# Side-chain changes in a minibinder against a Cro/C1-type helix-turn-helix protein

A site that mixes aromatic rings with lysines and small polar groups poses a chemical problem: a binder must cover the rings without leaving nearby charges and hydrogen-bonding groups unpaired. Here, such a site lay on the Cro/C1-type HTH DNA-binding domain-containing protein from Pseudobutyrivibrio sp. ACV-2.

Target sequence: MLQLRIDEILKEQNHTKYWLFKRMEPMSYQNFNRIYNNETSSIKFDTLEKLKLALDVSYEDLFKEV

Starting 87-residue binder: ESLREDVEKYVRKAEGLIEEIRSASGDPEESRRIYRKFSSSKELGKDIVMEVAKEGELSGEERRDLLSRLKSAIREMERAFRRMMGQ

Here is the predicted structure of the unmutated complex.
């Protein structure tokens, strides 16, 4: 199963969940939280690009398989 | 936007939700909607608490003030929600 490594990356970078949330605006906290917790079955390319740019990682680093 | 402004906005929204909780009619659909709002708001509040605790540019006095306001708002939402649920 494909998942995002958002929480792991934030820990490695010493950034908070709120730090990322502010960089994802105008996304709602509810939508952000579902993505953050890997509770969605789909994600828009625009959202992936925002995440990648905010976290400053490669797309390869952004994903993990479980 | 400053972290103080974020906290003030959060507290205002929490006060609005508390009023919504206190005015709830007991309708099951309304209660489920309020539960989702309460859960989301509580989680956001905890996230802001973590950011305030970590922010290096805050004075100790301002940090204590912001944390106090956040924790009070969260506590009041929890209390209101428990009363709505009969506990």
């Amino acid at each position: 199963m494909l998942q995002l490594r958002i929480d792991e990356i934030l820990k490695e970078q010493n950034h908070t969940k709120y730090w990322l949330f502010k960089r994802m605006e105008p996304m709602s906290y509810q939508n952000f939280n579902r993505i953050y917790n890997n509770e969605t079955s789909s994600i828009k390319f625009d959202t992936l690009e925002k995440l990648k740019l905010a976290l400053d990682v490669s797309y390869e680093d952004l994903f993990k398989e479980v | 936007e400053s972290l103080r402004e974020d906290v003030e906005k959060y507290v205002r929204k929490a006060e609005g939700l508390i009023e919504e909780i206190r005015s709830a009619s007991g309708d099951p659909e309304e209660s489920r909607r309020i539960y989702r709002k309460f859960s989301s708001s509580k989680e956001l509040g905890k996230d802001i608490v973590m950011e305030v605790a970590k922010e290096g540019e805050l004075s100790g006095e301002e940090r204590r003030d912001l944390l106090s306001r956040l924790k009070s708002a969260i506590r009041e939402m929890e209390r209101a929600f428990r009363r709505m649920m009969g506990q």

All structures and outcomes were computed, so each verdict reflects a modelled interface rather than a measurement.

At the start, binder helix 2 lay across target Y18, F21 and Y29, while D6 in binder helix 1 reached target Y18 and K22. Each step changed the best design so far and was judged against it.

## 1. E43K

Should E43K be made, recognition of the target was predicted to deteriorate. Both side chains at this helix 2 position rested against target Y29, but binder D47 and K54 lost their packing against target K17 and N14, respectively. A positive charge near target K17 may have been unfavorable.

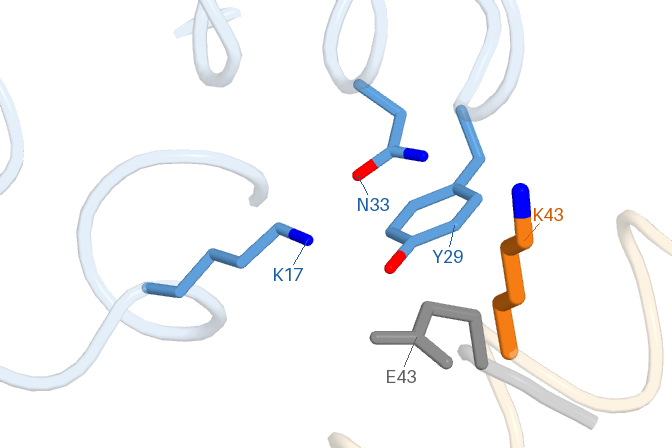
E43K is shown near target K17, Y29 and N33, with the old side chain gray, the new one orange and target residues blue. Here and below, any dashes link polar atoms that lie close in one sampled model; the description keeps to bonds found in a majority of the models.

## 2. L3S and D47N

The L3S/D47N variant's predicted affinity was far lower than that of the best design so far, and no reliable binding position emerged. Binder D47 had formed a salt bridge with target K17 and a hydrogen bond with Y29, whereas L3, in helix 1, had only grazed target Y18. Asparagine lacks the charge for that bridge, but either change could have been responsible.

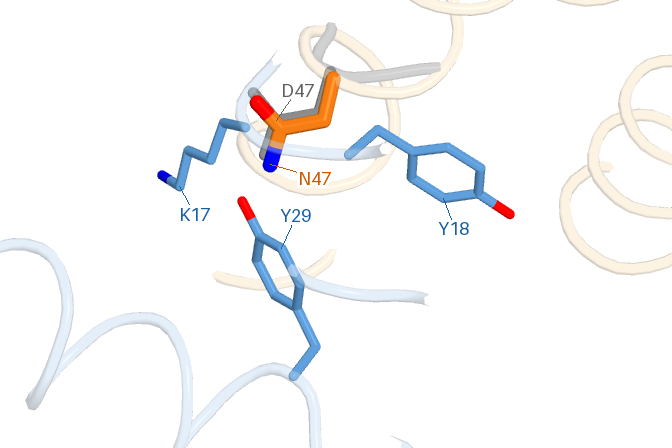
D47N is overlaid on the earlier design's pose, beside target K17, Y18 and Y29.

## 3. E51M and K54R

The bottom line on E51M with K54R was much poorer predicted binding, with the binder's placement left uncertain. On helix 2, E51 had hydrogen-bonded to target T16, and K54 to target N14, including its backbone. Methionine is a poor substitute for a carboxylate acceptor, and arginine donates hydrogen bonds in a different geometry, so both may have contributed.

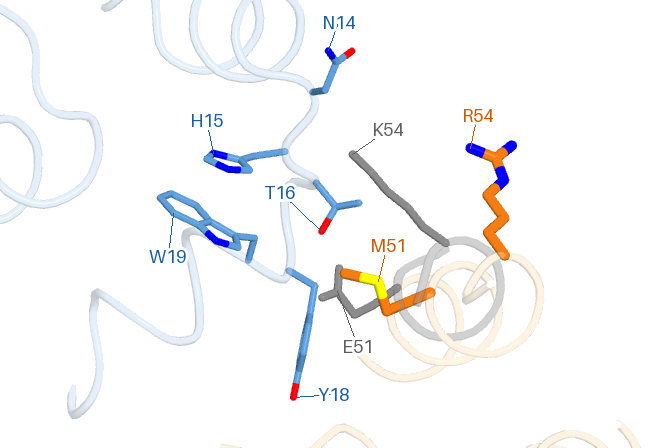
E51M and K54R are shown with target N14, T16 and Y18.

## 4. L3V

With L3V, the modelled binder gripped the target far worse and could not be placed with confidence. The marginal contact between binder L3 and target Y18 did not explain so large an effect. Beta-branched valine suits helices less well than leucine and may have unsettled the start of helix 1.

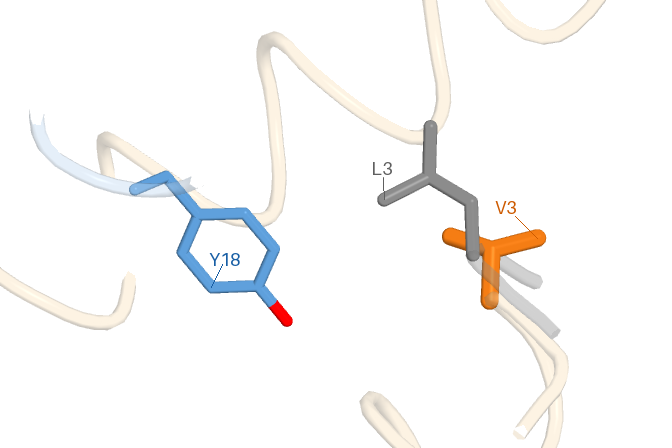
L3V is shown beside target Y18.

## 5. D6W and E51W

Together, D6W and E51W severely compromised predicted affinity, leaving no dependable arrangement of the complex. Binder D6 had made a hydrogen bond to target Y18 and a salt bridge to K22, while binder E51 had engaged target T16 and Y18. Two bulky indoles probably sacrificed the polar links and crowded the tyrosine.

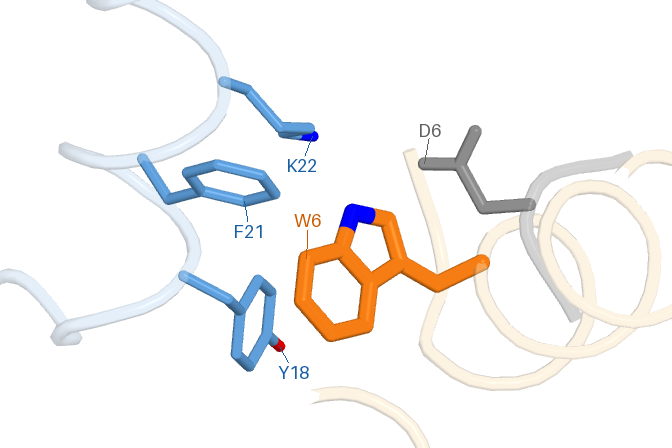
D6W is shown with target Y18, F21 and K22.

## 6. L3F and K54L

L3F with K54L registered as a large computed regression from the best design so far. Neither new side chain kept a lasting target contact, and binder D47 lost its salt bridge to target K17. Leucine could not reproduce the lysine's hydrogen bonds to target N14, although the phenylalanine may also have been costly.

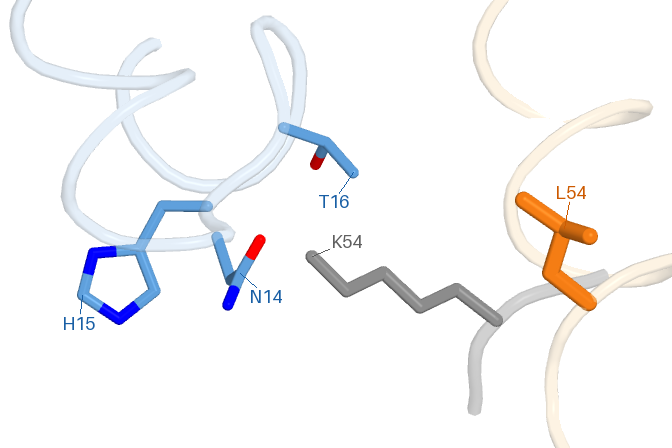
K54L is shown with target N14, H15 and T16.

## 7. D6T and E51R

Should D6T and E51R be made, recognition was expected to deteriorate sharply. The variant had no trustworthy docking position. Threonine could not replace the charge pairing of binder D6 with target K22, and arginine reversed the charge beside target T16. Removing two acids plausibly suited this lysine-bearing surface poorly.

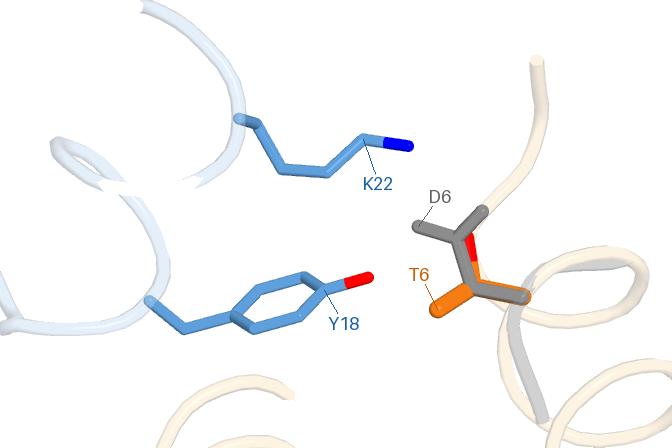
D6T is superimposed on the earlier design's pose, with target Y18 and K22.

## 8. L44T and E51Q

The L44T/E51Q variant's modelled affinity was much lower, and its orientation on the target was unresolved. Binder L44, on helix 2, had touched three target rings: Y18, F21 and Y29. Smaller, more polar threonine would probably cover them less well, but its effect was not separated from that of neutralizing binder E51.

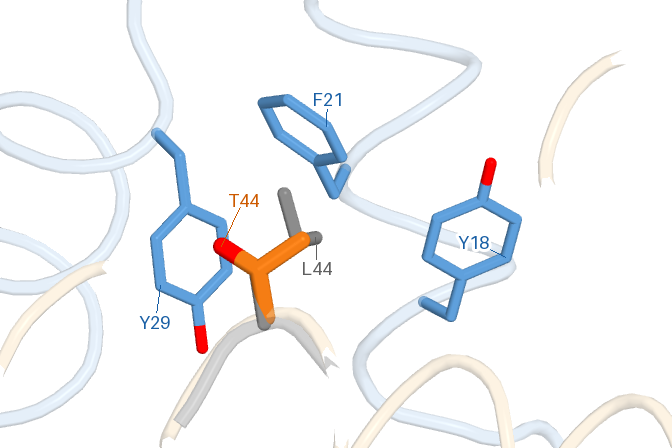
L44T is laid over the earlier design's pose, among target Y18, F21 and Y29.

## 9. D47A

The verdict on D47A was poorer predicted binding. Alanine merely brushed target Y18 and Y29, giving up the salt bridge to K17 and the hydrogen bond to Y29. Binder K54 also lost its hydrogen bonds to target N14. New links from binder K9 to target E25 and from binder S40 to the target Q30 backbone apparently did not compensate.

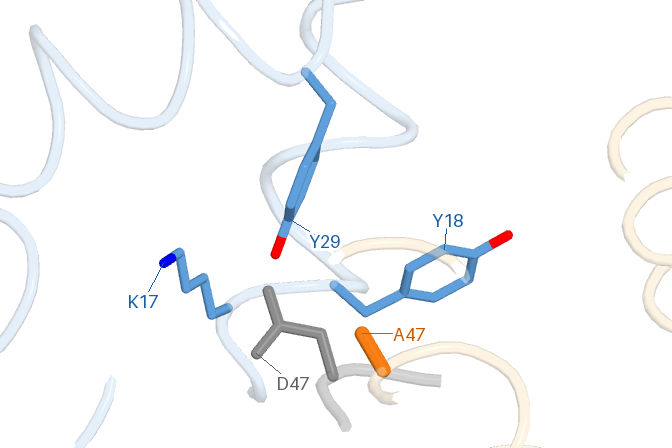
D47A is shown with target K17, Y18 and Y29.

## 10. M50D

With M50D, the binder was predicted to grip the target better, and the change was carried forward. Methionine at this helix 2 position had made no persistent target contact. Aspartate lightly touched target T16, against which binder K54 now packed. The added acid may have steadied that lysine or complemented the site's positive charge.

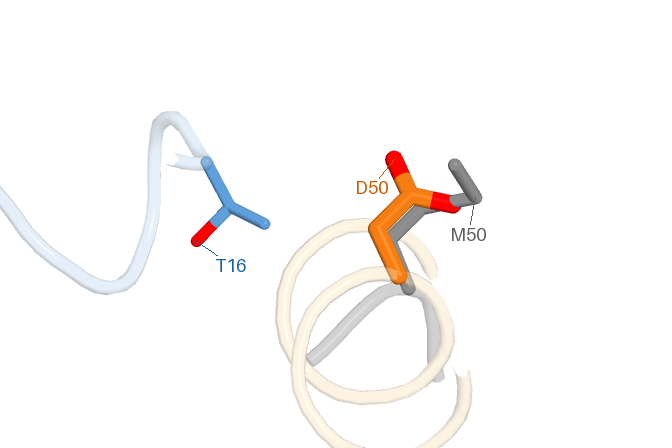
M50D is shown beside target T16.

## 11. R36D

The R36D change left predicted affinity about the same and was not retained. Arginine, on helix 2, had no stable contact with the target, and aspartate only skimmed target Q30. The position seemed too peripheral for a charge reversal to matter.

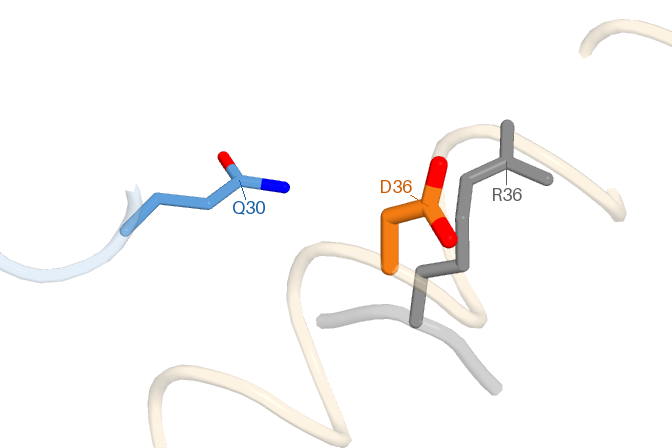
R36D is shown beside target Q30.

## 12. E43L and K54T

E43L with K54T marked a large predicted regression. In the best design so far, binder E43 formed a salt bridge with target K17 and a hydrogen bond with N33; leucine preserved only the packing against Y29. Threonine, probably too short, lost the contacts of binder K54 with target N14 and T16.

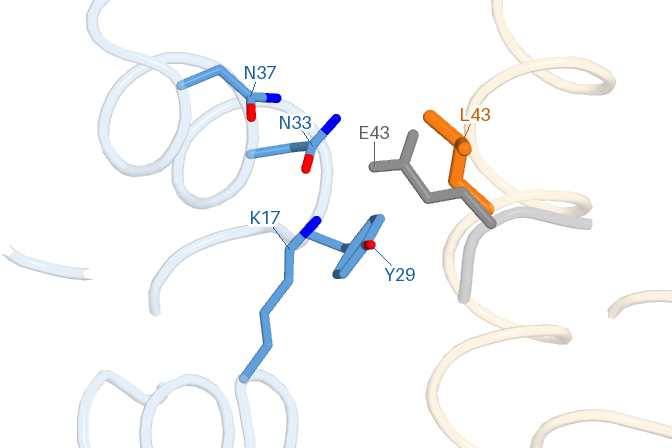
E43L is shown with target K17, Y29, N33 and N37.

## 13. S40Y and E43I

Should S40Y and E43I be made, recognition was predicted to continue essentially unaltered, and neither was kept. Tyrosine, on helix 2, exchanged a hydrogen bond to target Q30 for packing against Y29 and Q30. Isoleucine still met target Y29 but lacked the glutamate's polar links. Either those links mattered little or the added packing offset their loss.

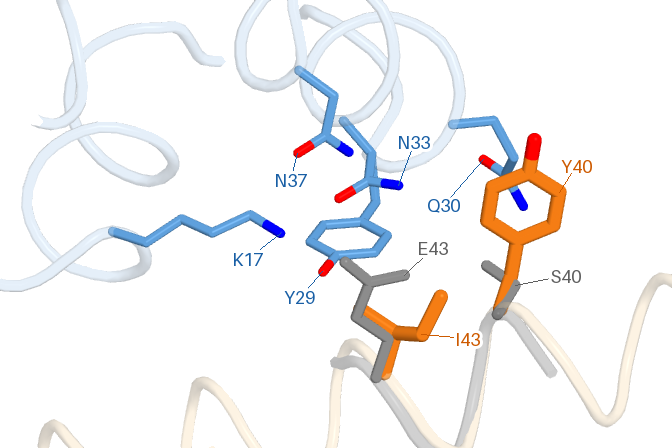
E43I and S40Y are shown with target K17, Y29, Q30 and N33.

## 14. S40M and D50N

Seemingly, the S40M/D50N variant's computed affinity matched that of the best design so far, which stayed in place. Methionine lay against target Y29, Q30 and N33, while asparagine, like aspartate, scarcely reached target T16. Binder E43 lost its packing against target Y29, and binder K54 its hydrogen bond to target N14, so gains and losses may have cancelled.

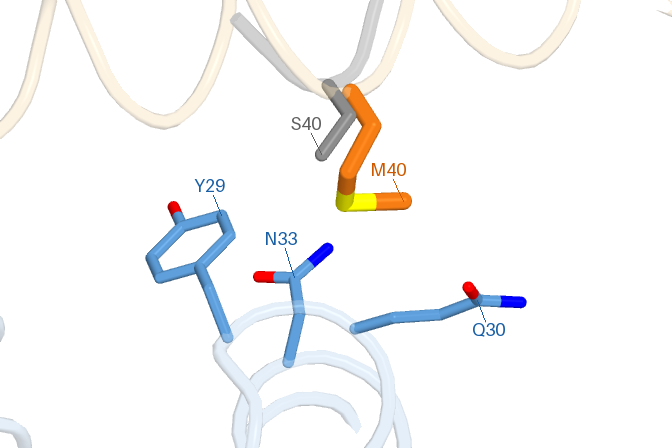
S40M is shown with target Y29, Q30 and N33.

## 15. E1S and E15K

The bottom line on E1S with E15K was improved predicted binding, and both were carried forward. In the binder's N-terminal loop, serine hydrogen-bonded to target K22, which glutamate had by then only grazed. Position 15, in helix 1, had no consistent target contact before or after. The new bond offered a plausible explanation, though neither change was tested alone.

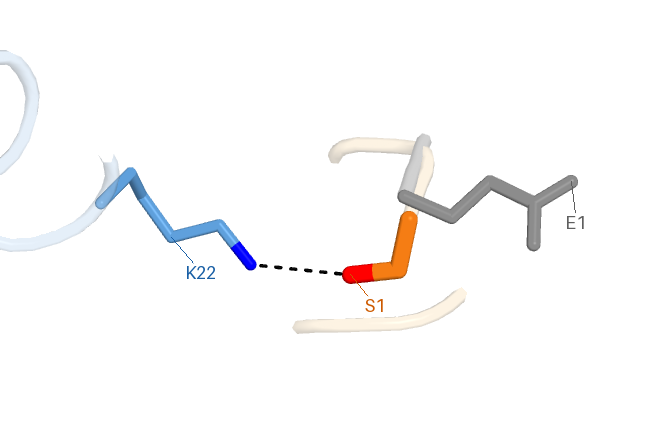
E1S is shown beside target K22.

## 16. I48V and E51D

With I48V and E51D, the modelled binder held the target far less well. Both shortened helix 2 side chains still met target Y18, and aspartate kept the hydrogen bond to T16. However, hydrogen bonds from binder S1 to target K22 and from binder K54 to the target N14 backbone disappeared. The shorter reach may have shifted how the binder sat.

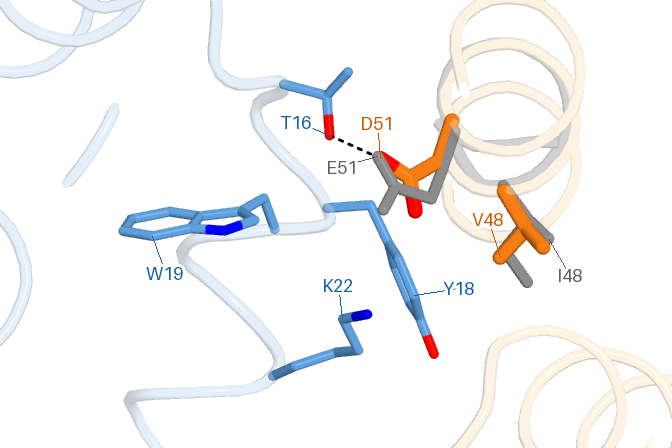
E51D and I48V are shown with target T16, Y18, W19 and K22.

## 17. S41A and I48M

The S41A and I48M changes left predicted affinity roughly where it was, and the pair was not adopted. Position 41, on helix 2, made no sustained target contact as either residue. Methionine took over isoleucine's packing against target Y18, apparently an adequate nonpolar substitute, while binder D47 lost its packing against that ring.

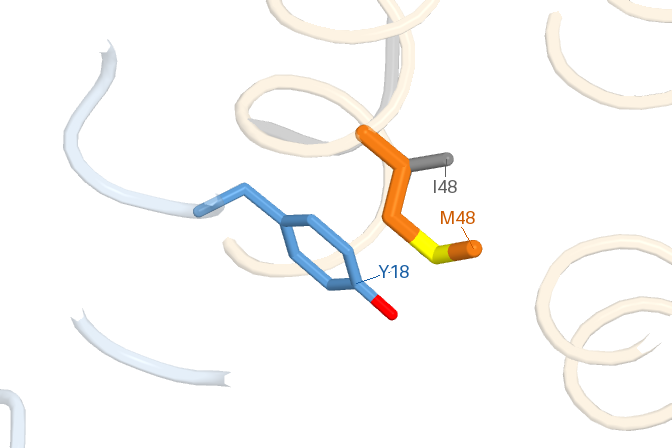
I48M is shown beside target Y18.

## 18. E43Q and I48M

E43Q with I48M registered as a predicted improvement, and both were kept. Glutamine stayed against target Y29 without the salt bridge to K17, and methionine lay against target Y18. Binder L44 regained packing against target F21, while binder D47 again lost its packing against target Y18. The neutral outcome of step 17 hinted that glutamine contributed, alone or with methionine, although S41A complicated that comparison.

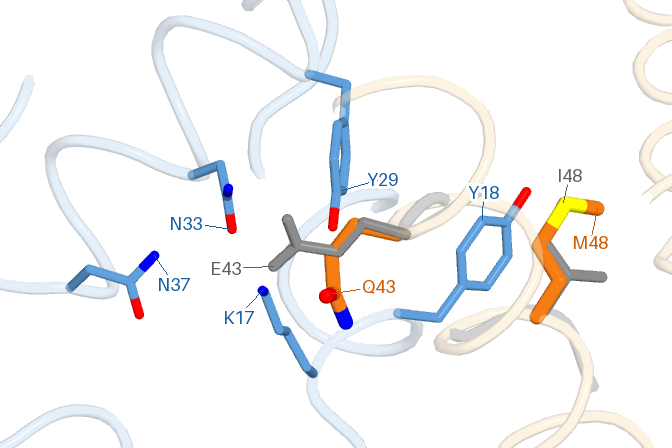
E43Q and I48M are shown with target K17, Y18, Y29 and N33.

## 19. M48W and D50Y

Should M48W and D50Y be made, recognition was predicted to deteriorate greatly. No credible bound arrangement was found. Binder M48 had rested against target Y18, with binder D50 at the edge of target T16. Two large rings may have overfilled this space, and the pair also removed the acid introduced in step 10.

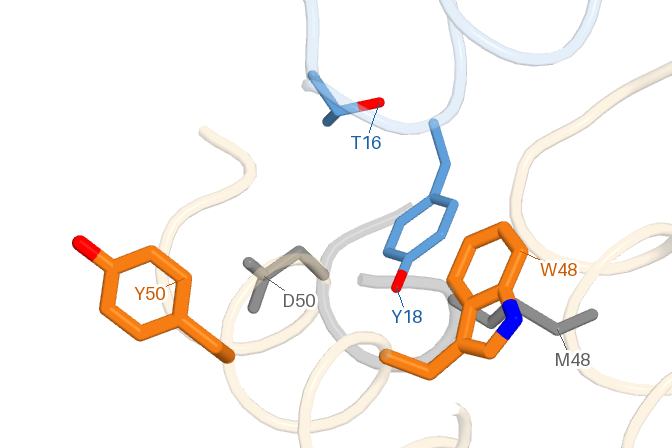
M48W and D50Y are shown with target T16 and Y18.

## The final design and what the target wanted

The best design overall came from step 18. It carried E1S, E15K, E43Q, I48M and M50D, had a confidently modelled interface, and was predicted to bind far better than the start.

Final sequence: SSLREDVEKYVRKAKGLIEEIRSASGDPEESRRIYRKFSSSKQLGKDMVDEVAKEGELSGEERRDLLSRLKSAIREMERAFRRMMGQ

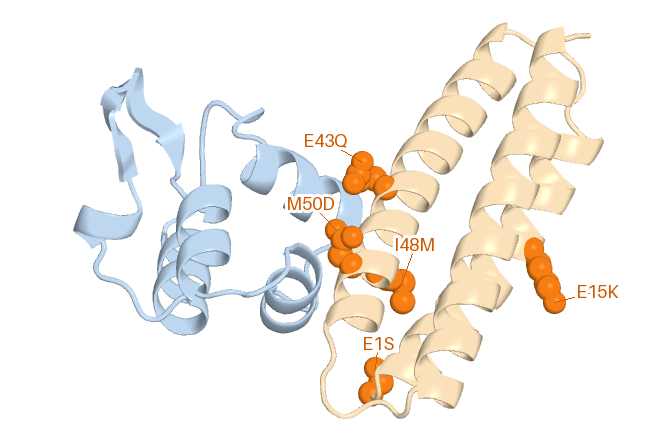
The final complex is shown with the target pale blue, the binder pale orange and side chains that differ from the start as orange spheres.

The predictions favored a nonpolar center of moderate size, with binder L44 across target Y18, F21 and Y29, and methionine or isoleucine at binder position 48 against Y18. Around it, they favored polar partners: binder D6 for target Y18 and K22, D47 for target K17 and Y29, E51 for target T16, and K54 for target N14. Of these binder positions, only 47 was changed alone, so support for the others came from contacts and paired changes.

At the binder's margins, the predictions favored keeping L3 and placing aspartate at 50, while serine at 1 and glutamine at 43 each belonged to a favorable pair. Positions 36, 40 and 41 appeared tolerant. The predictions argued against lysine at 43, removing the acids at 6, 47 or 51, replacing K54, shortening the side chains around target Y18, and crowding that ring with large aromatics.